# A nanobody against a bacterial DUF5615 domain

The binder covers a surface of a bacterial DUF5615 domain-containing protein that includes the strands and loops near its C-terminus and a neighbouring helix.

Target: MEPSVRFYTDEHISHAVAIYLRQRGVDVVTAVDAGLLGAIDEAHLSYAWKHRRVLVTRDSDFLGLNAAGHKHAGIAFVPRAISIGAVLRGLLIIHTVYSAREMRGRVEFVT

Starting nanobody: QVQLQESGGGLVQAGGSLRLSCAASGSIFSLNYVGWYRQAPGKQRELVAVIAGVYTVYADSVKGRFTISRDNAKNTVYLQMDSLRPEDTAVYYCNAQPRGGPGDNYWGQGTQVTVSS

Here is the predicted structure of the unmutated complex.
């Protein structure tokens, strides 16, 4: 049995996303929950890696960290122009389609 | 699996233009995203631009000068580089990730861009 995708959202992702996903049985931790508000990007990525959580972010600096070879358990990149409904739909698709192992090292654009 | 071949690099004077091409083997519809990264000697590989569906992302240093685009019929992604500066000198790499499966990324061999002052 492949482990399910779990998420970590940085401070730029609406808390409503976490609430909605949790109501659907998806395991989500926010930067507030983790005590990481205002932390540097490497801290967010390291936390997500350590806890085997896909990082949900709008910050393109994480695309650079991926390219530089930093380890991570997956990145779900949220473009600034999409609706909260599209964000929720895309994250639910990732949760359904991929195992945690399949998301390791992977970048998915939520569209 | 996916093979990526960059082309279009070369020597150009500052203020000039180049267009890089990244040709992908197989169907471009099997790719989640395609991106361009660059690496100057002694530096880390850095983001230049990414195209994913209808969305594009650019590094701040290239916004307004570089444009990423794709031609689905040719299975090719382009990077149009205008107003080139000496600091754009680097090896430019095409990168792609397949849809589904493991999180492996595929990289091309790179193409050298040299901008003389």
């Amino acid at each position: 049995m492949e482990p399910s995708v779990r998420f970590y959202t940085d401070e730029h992702i609406s808390h409503a996303v976490a609430i909605y996903l949790r109501q659907r049985g998806v395991d989500v931790v926010t930067a507030v929950d983790a005590g990481l508000l205002g932390a540097i990007d490497e801290a967010h990525l390291s936390y997500a890696w350590k806890h085997r959580r896909v990082l949900v972010t709008r910050d393109s600096d994480f695309l650079g960290l991926n390219a530089a070879g930093h380890k991570h358990a997956g990145i779900a990149f949220v473009p600034r122009a999409i609706s909260i409904g599209a964000v929720l739909r895309g994250l639910l698709i990732i949760h359904t389609v991929y195992s945690a192992r399949e998301m390791r090292g992977r970048v998915e654009f939520v569209t | 699996q996916v093979q990526l071949q960059e082309s279009g690099g070369g020597l150009v004077q500052a203020g000039g233009s180049l267009r890089l091409s990244c040709a992908a083997s197989g169907s471009i519809f099997s790719l989640n995203y395609v991106g361009w990264y660059r690496q100057a000697p002694g530096k880390q590989r850095e983001l230049v631009a990414v195209i994913a569906g209808v969305y594009t992302v650019y590094a701040d240093s290239v916004k307004g000068r570089f444009t990423i685009s794709r031609d689905n019929a040719k299975n090719t992604v382009y990077l149009q580089m205008d107003s080139l500066r000496p600091e754009d000198t680097a090896v430019y790499y095409c990168n792609a990730q397949p849809r589904g499966g493991p999180g492996d990324n595929y990289w091309g061999q790179g193409t050298q861009v040299t901008v003389s002052s």

All structures and binding outcomes here are computer predictions, not measurements. Each design makes substitutions in the baseline, the best nanobody so far, and is compared with it. Numbering runs sequentially along each chain rather than following an antibody scheme.

## The CDR2 contact

The binder's Tyr55 rests against the target's Pro79, Ile82 and Thr111. What does changing tyrosine 55 to phenylalanine do?

Result: A predicted loss. No reliable binding pose emerges, so contacts cannot explain it. The ring may be harder to accommodate without its polar hydroxyl.

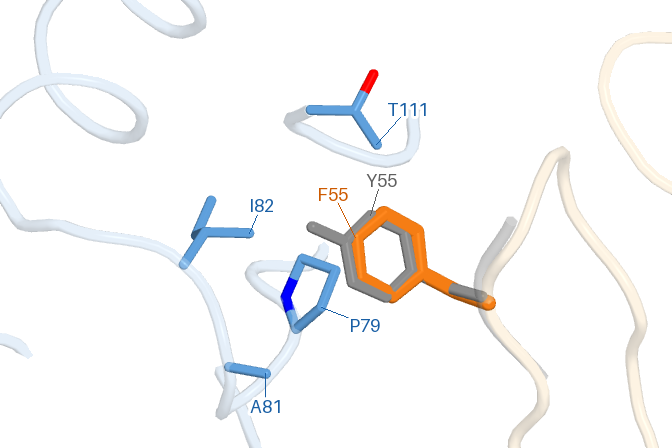
Tyrosine 55 to phenylalanine near the target's Pro79, Ile82 and Thr111, with the old side chain gray, the new one orange and target residues blue. Throughout, dashed lines are the polar contacts of just the one model drawn; some don't hold up in repeat predictions, and the text doesn't count them.

What about tyrosine 55 to asparagine, replacing that same ring against the target's Pro79, Ile82 and Thr111?

Result: This design comes out ahead in the prediction and becomes the baseline. Asn55 only grazes the target's Pro79 and Thr111, suggesting that a smaller side chain fits better despite touching less.

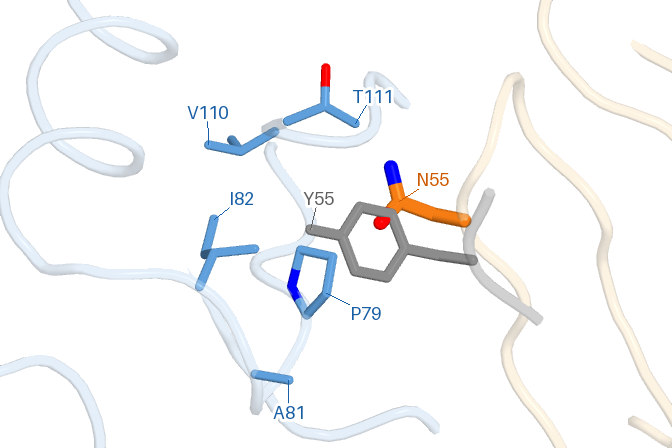
Tyrosine 55 to asparagine near the target's Pro79, Ile82 and Thr111.

## CDR1 and CDR3 along the strand

The binder's Phe29 has no lasting target contact, while its Tyr33 hydrogen-bonds to the target's Asn66 and lies against Val107 and Phe109. How do phenylalanine 29 to serine and tyrosine 33 to tryptophan fare together?

Result: The pair is predicted to improve binding, and both are kept. Ser29 makes no steady contact either. Trp33 retains the packing and trades the Asn66 bond for one to the target's Val107 backbone. An indole can cover hydrophobic surface while donating a hydrogen bond, a plausible but unisolated source of the gain.

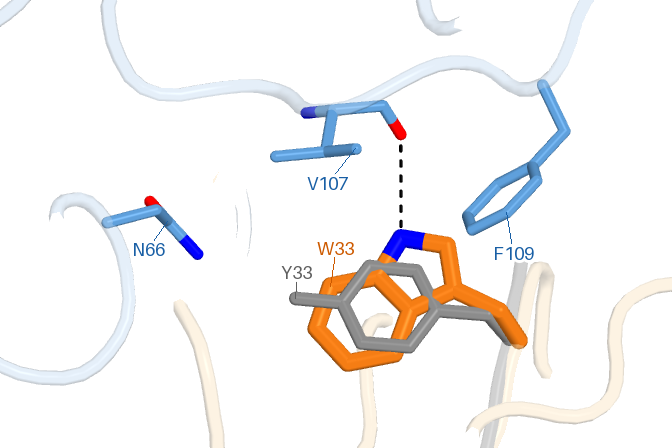
Tyrosine 33 to tryptophan near the target's Asn66, Val107 and Phe109.

In CDR3, the backbone of Gly100 hydrogen-bonds to the target's Arg106. What follows from glycine 100 to phenylalanine?

Result: A predicted gain, which is carried forward. Phe100 hardly reaches the target's Arg106, but the binder's Arg99 now bonds to it through the backbone. Replacing a flexible glycine may settle the loop into a useful shape.

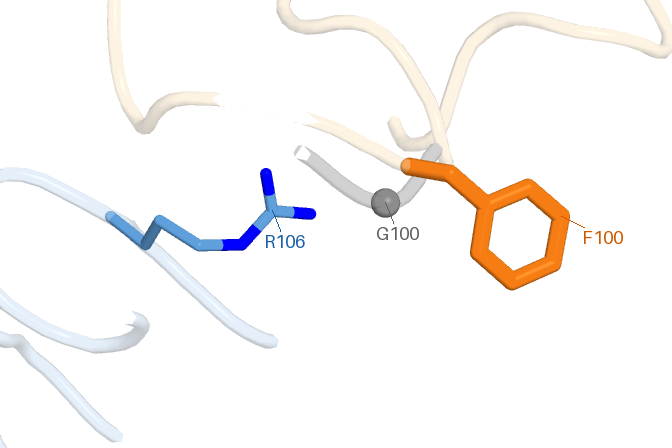
Glycine 100 to phenylalanine near the target's Arg106.

The binder's Trp33 touches the target's Val107 and Phe109, and its Pro98 backbone bonds to the target's Arg106. What happens with tryptophan 33 to tyrosine plus proline 98 to leucine?

Result: The combination is expected to hurt. Leu98 keeps the backbone bond, but Tyr33 bonds to the target's Asn66 instead of Val107, and the binder's Asn32 loses its bond to the target's Glu108. A looser hold on the strand may outweigh contacts gained elsewhere.

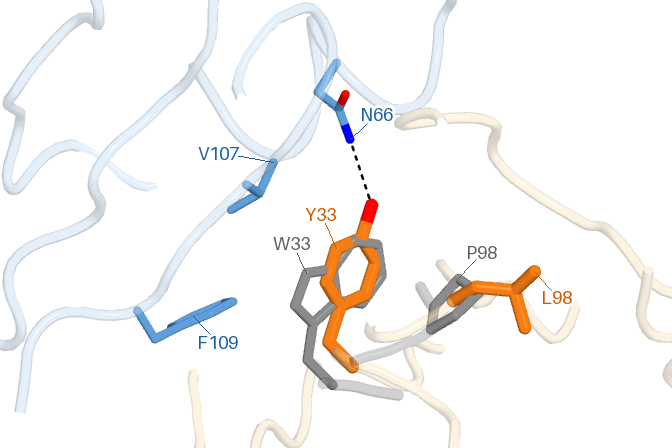
Tryptophan 33 to tyrosine and proline 98 to leucine, with the target's Asn66, Val107 and Phe109.

## CDR2 and CDR3 on either side of the strand

The binder's Asn55 sits against the target's Pro79, its Arg99 backbone bonds to Arg106, and its Gly103 skims the target's Arg104 through Arg106. How does a design with asparagine 55 to tryptophan, arginine 99 to lysine and glycine 103 to lysine compare?

Result: It falls far behind in the prediction. Trp55 spreads over the target's Pro79, Ala81, Ile82 and Thr111, Lys99 loses the backbone bond, and Lys103 lies against the target's Arg106. The binder's framework Tyr37 loses its bond to the target's Leu63 backbone. Bulk at 55 or like charges meeting at 103 could be responsible.

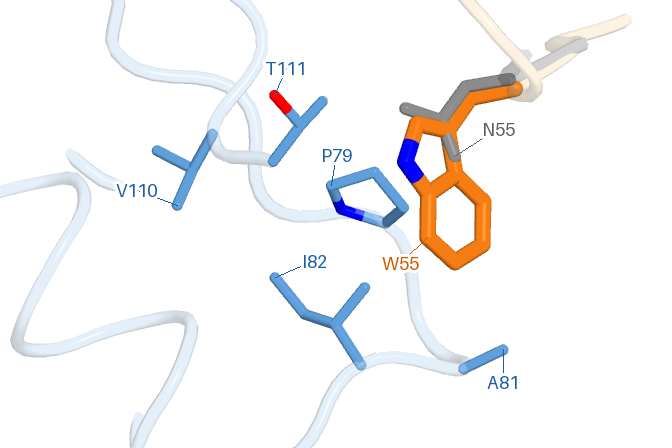
Asparagine 55 to tryptophan near the target's Pro79, Ala81, Ile82 and Thr111.

From those same contacts with the target's Pro79 and Arg106, what do asparagine 55 to tyrosine and arginine 99 to lysine bring?

Result: A large predicted loss. Tyr55 covers the target's Pro79, Ile82 and Thr111. Lys99 preserves its backbone bond to the target's Arg106, though the binder's Gly101 loses its own. The ring is a suspect, but this pair cannot settle the matter.

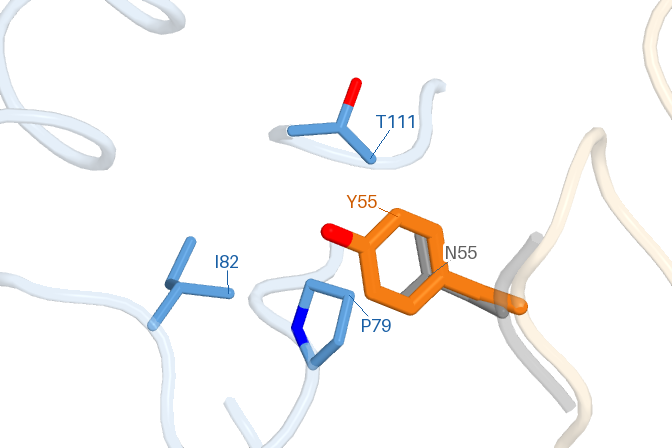
Asparagine 55 to tyrosine near the target's Pro79, Ile82 and Thr111.

The binder's Trp33 lies on the target's strand, its Asn55 meets Pro79, and its Phe100 brushes Arg106. What about tryptophan 33 to tyrosine, asparagine 55 to tyrosine and phenylalanine 100 to glycine together?

Result: These reversions are predicted to impair binding greatly. Although Tyr55 touches more of the target, the binder's hydrogen bonds from positions 33, 37 and 99 disappear, as does its Trp107 contact with the target's Ala67. Ser29 alone evidently does not sustain the earlier gains.

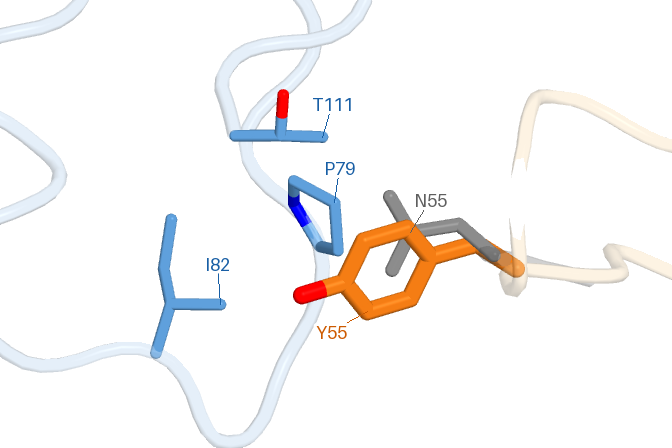
Asparagine 55 to tyrosine, one of the three substitutions, near the target's Pro79, Ile82 and Thr111.

What does asparagine 55 to tyrosine do alone, at its contact with the target's Pro79?

Result: It is expected to hurt badly. Tyr55 adds packing on the target's Ile82 and Thr111, yet the binder's Tyr37 and Trp107 lose their contacts with the target's Leu63 and Ala67. The ring may shift the whole nanobody, drawing its framework off the helix.

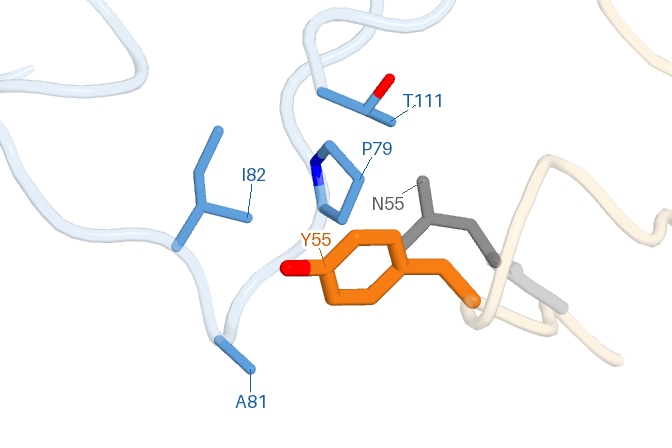
Asparagine 55 to tyrosine alone, near the target's Pro79, Ala81, Ile82 and Thr111.

## CDR3 and its neighbours

The binder's Arg99 bonds through its backbone to the target's Arg106, which Phe100 only brushes. How do arginine 99 to lysine and phenylalanine 100 to leucine fare?

Result: Predicted binding is essentially unchanged, and the baseline stays. Both new residues reproduce the old contacts, although the binder's Pro98 loses its backbone bond. Neither the exact basic group at 99 nor a ring at 100 seems essential.

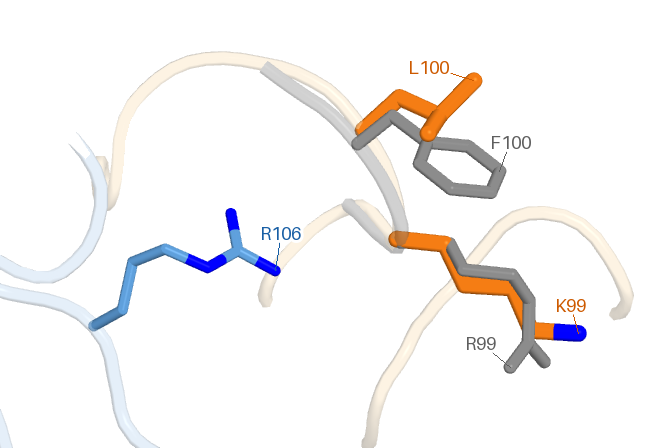
Arginine 99 to lysine and phenylalanine 100 to leucine near the target's Arg106.

The binder's Asn105 lightly touches the target's Asn66. What comes of asparagine 105 to tyrosine?

Result: The prediction puts this design far behind. Tyr105 bonds to the backbone of the target's Gly105 and Val107, but the binder's Tyr37 and Trp107 again lose their helix contacts. The ring may gain its bonds by displacing the framework.

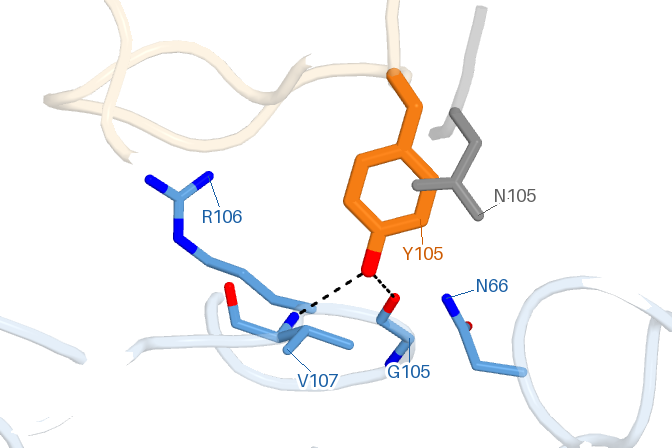
Asparagine 105 to tyrosine near the target's Asn66, Gly105, Arg106 and Val107.

The binder's Asn55 rests on the target's Pro79, while its Asp104 has no stable contact. What is the effect of asparagine 55 to valine with aspartate 104 to glutamate?

Result: Together they are expected to help, and both join the baseline. Val55 packs against the target's Pro79 and Thr111, and the binder's Val57 gains contact with the target's Phe109. Glu104 has no stable contact either. A compact hydrophobic group probably suits this patch, though valine is not tested alone.

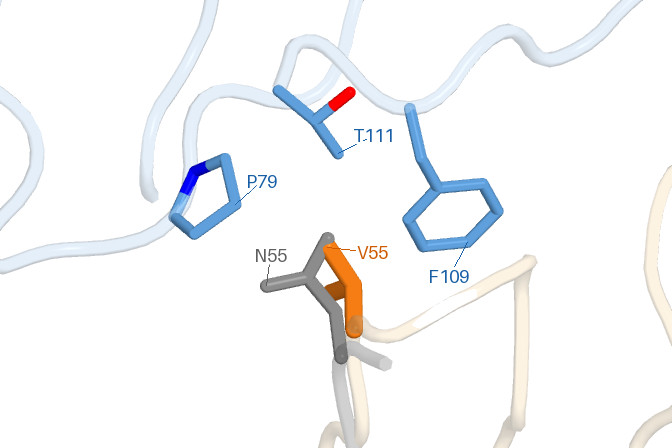
Asparagine 55 to valine near the target's Pro79, Phe109 and Thr111.

The binder's Pro98 and Arg99 make backbone bonds to the target's Arg106, and its Gly103 skims the target's Arg104 through Arg106. How does the loop respond to proline 98 to leucine, arginine 99 to leucine and glycine 103 to asparagine?

Result: A predicted gain, and all three are kept. Leu99 retains its backbone bond, while Leu98 and Gly101 lose theirs. Asn103 bonds to the target's Glu102 and Arg104 backbones and to Arg106, and nestles against Gly105 and Arg106. The binder's Gln97 and Asn105 also gain bonds. An amide both donates and accepts hydrogen bonds, which may suit this loop, but the three substitutions share the credit.

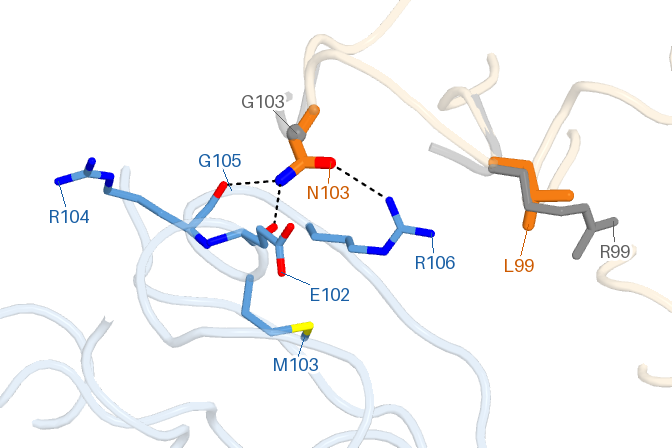
Glycine 103 to asparagine and arginine 99 to leucine near the target's Glu102 through Arg106.

## The strand edge

The binder's Asn32 bonds to the target's Val107 backbone and Glu108, and its Val50 lies against the target's Phe109. What if a design combines asparagine 32 to glycine with valine 50 to arginine?

Result: Binding is predicted to suffer greatly, and no dependable pose is found. Glycine removes the amide, while arginine brings a long, charged group to a hydrophobic contact. Either could be the cause.

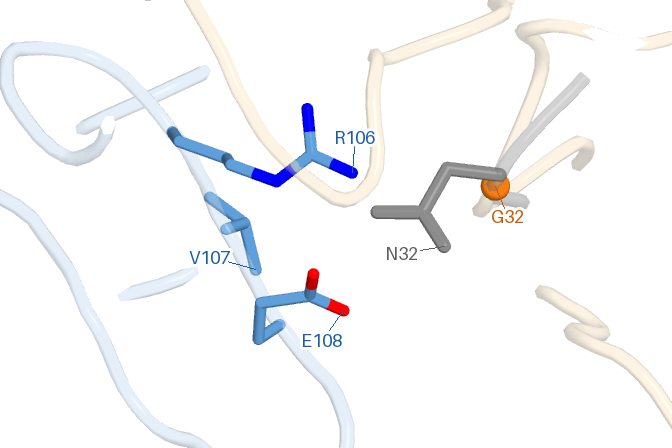
Asparagine 32 to glycine, overlaid on the baseline's pose, near the target's Arg106, Val107 and Glu108.

## The loop before the strand and the hydrophobic patch

The binder's Asn103 hydrogen-bonds to the target's Glu102, Arg104 and Arg106. What does asparagine 103 to tryptophan do?

Result: A large predicted loss. Trp103 lies against the target's Arg104, Gly105 and Arg106 without those bonds, and the binder's Lys63 comes near the target's like-charged Arg80. Packing apparently cannot replace the amide's bonds.

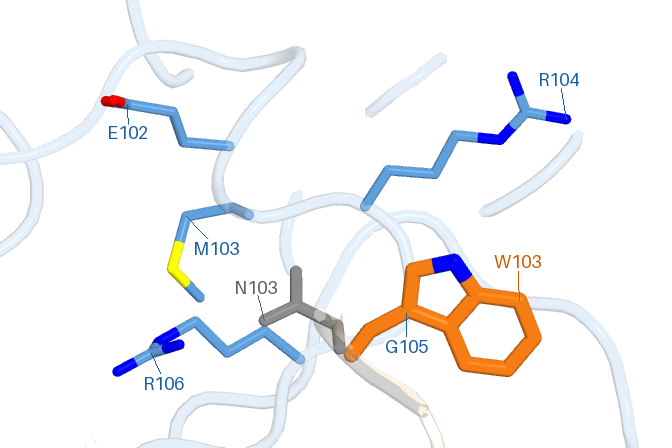
Asparagine 103 to tryptophan near the target's Glu102 through Arg106.

With Leu99 bonded to the target's Arg106 and Asn103 bonded along the same stretch, how do leucine 99 to methionine and asparagine 103 to aspartate compare?

Result: The pair comes out far behind in the prediction, without a trustworthy pose. Aspartate's side chain cannot donate hydrogen bonds to backbone carbonyls, a plausible explanation, although methionine may contribute.

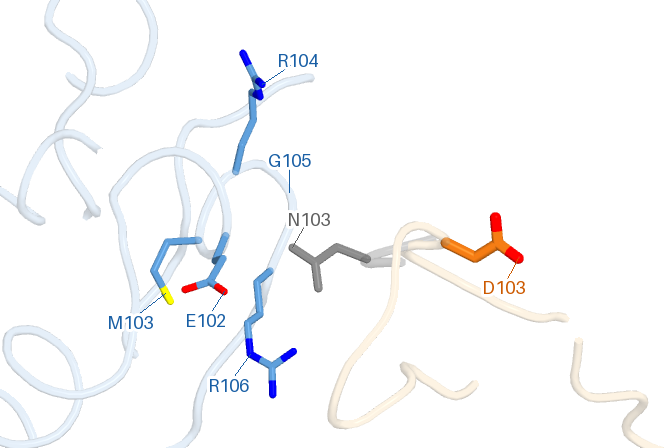
Asparagine 103 to aspartate, overlaid on the baseline's pose, near the target's Glu102 through Arg106.

The binder's Val57 touches the target's Phe77 and Phe109, and its Leu99 backbone bonds to the target's Arg106. What about valine 57 to phenylalanine with leucine 99 to isoleucine?

Result: This is expected to hurt. Ile99 keeps the bond, but Phe57 exchanges the target's Phe109 for Ser60, and the binder's Val55 leaves the target's Pro79. The ring may crowd CDR2, though isoleucine's part is unresolved.

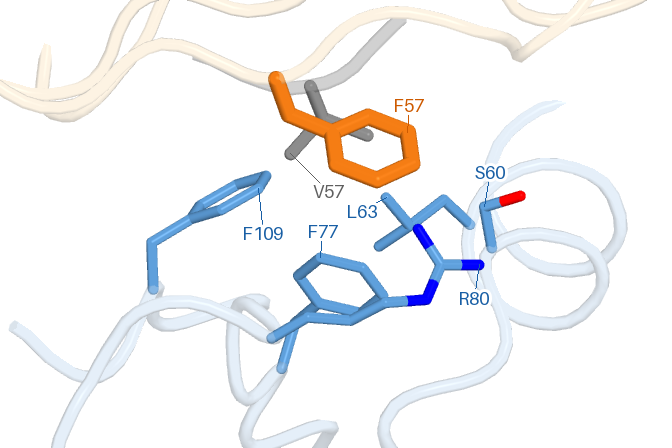
Valine 57 to phenylalanine near the target's Ser60, Phe77 and Phe109.

## What this target wants

The best design carries Ser29, Trp33, Val55, Leu98, Leu99, Phe100, Asn103 and Glu104. It comes out far ahead of the start in the prediction, with a confidently modelled interface.

Final nanobody: QVQLQESGGGLVQAGGSLRLSCAASGSISSLNWVGWYRQAPGKQRELVAVIAGVVTVYADSVKGRFTISRDNAKNTVYLQMDSLRPEDTAVYYCNAQLLFGPNENYWGQGTQVTVSS

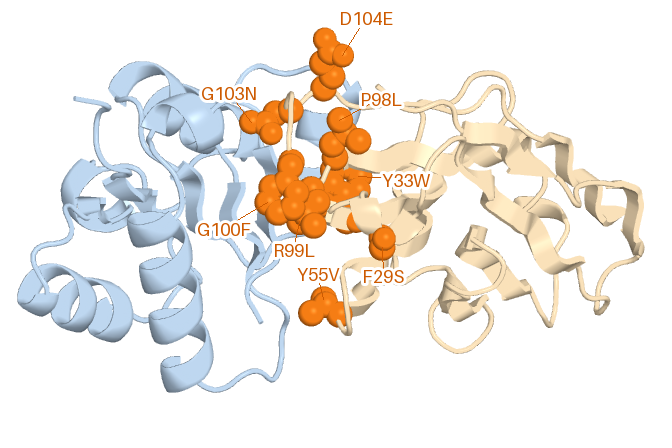
The final complex, with the target pale blue, the binder pale orange and side chains that differ from the start as orange spheres.

The predictions favor hydrogen bonds along the target's Glu102 through Glu108, largely to its backbone. These come from the binder's neutral amides at 32, 97 and 103, its tryptophan at 33 and its backbone at 99. Position 100 does well with phenylalanine or leucine.

Over the target's Phe77, Pro79, Phe109 and Thr111, they favor compact hydrophobic residues at binder positions 50, 52, 55 and 57. The binder's Tyr37, Asn105 and Trp107 hold the target's helix at Leu63, Asn66 and Ala67.

The predictions argue against aromatic rings at binder positions 55, 103 and 105 and, less certainly because other substitutions came along, against a ring at 57, glycine at 32 or charge at 50 and 103. Extra local contact is a poor trade when it costs hydrogen bonds or helix contacts elsewhere.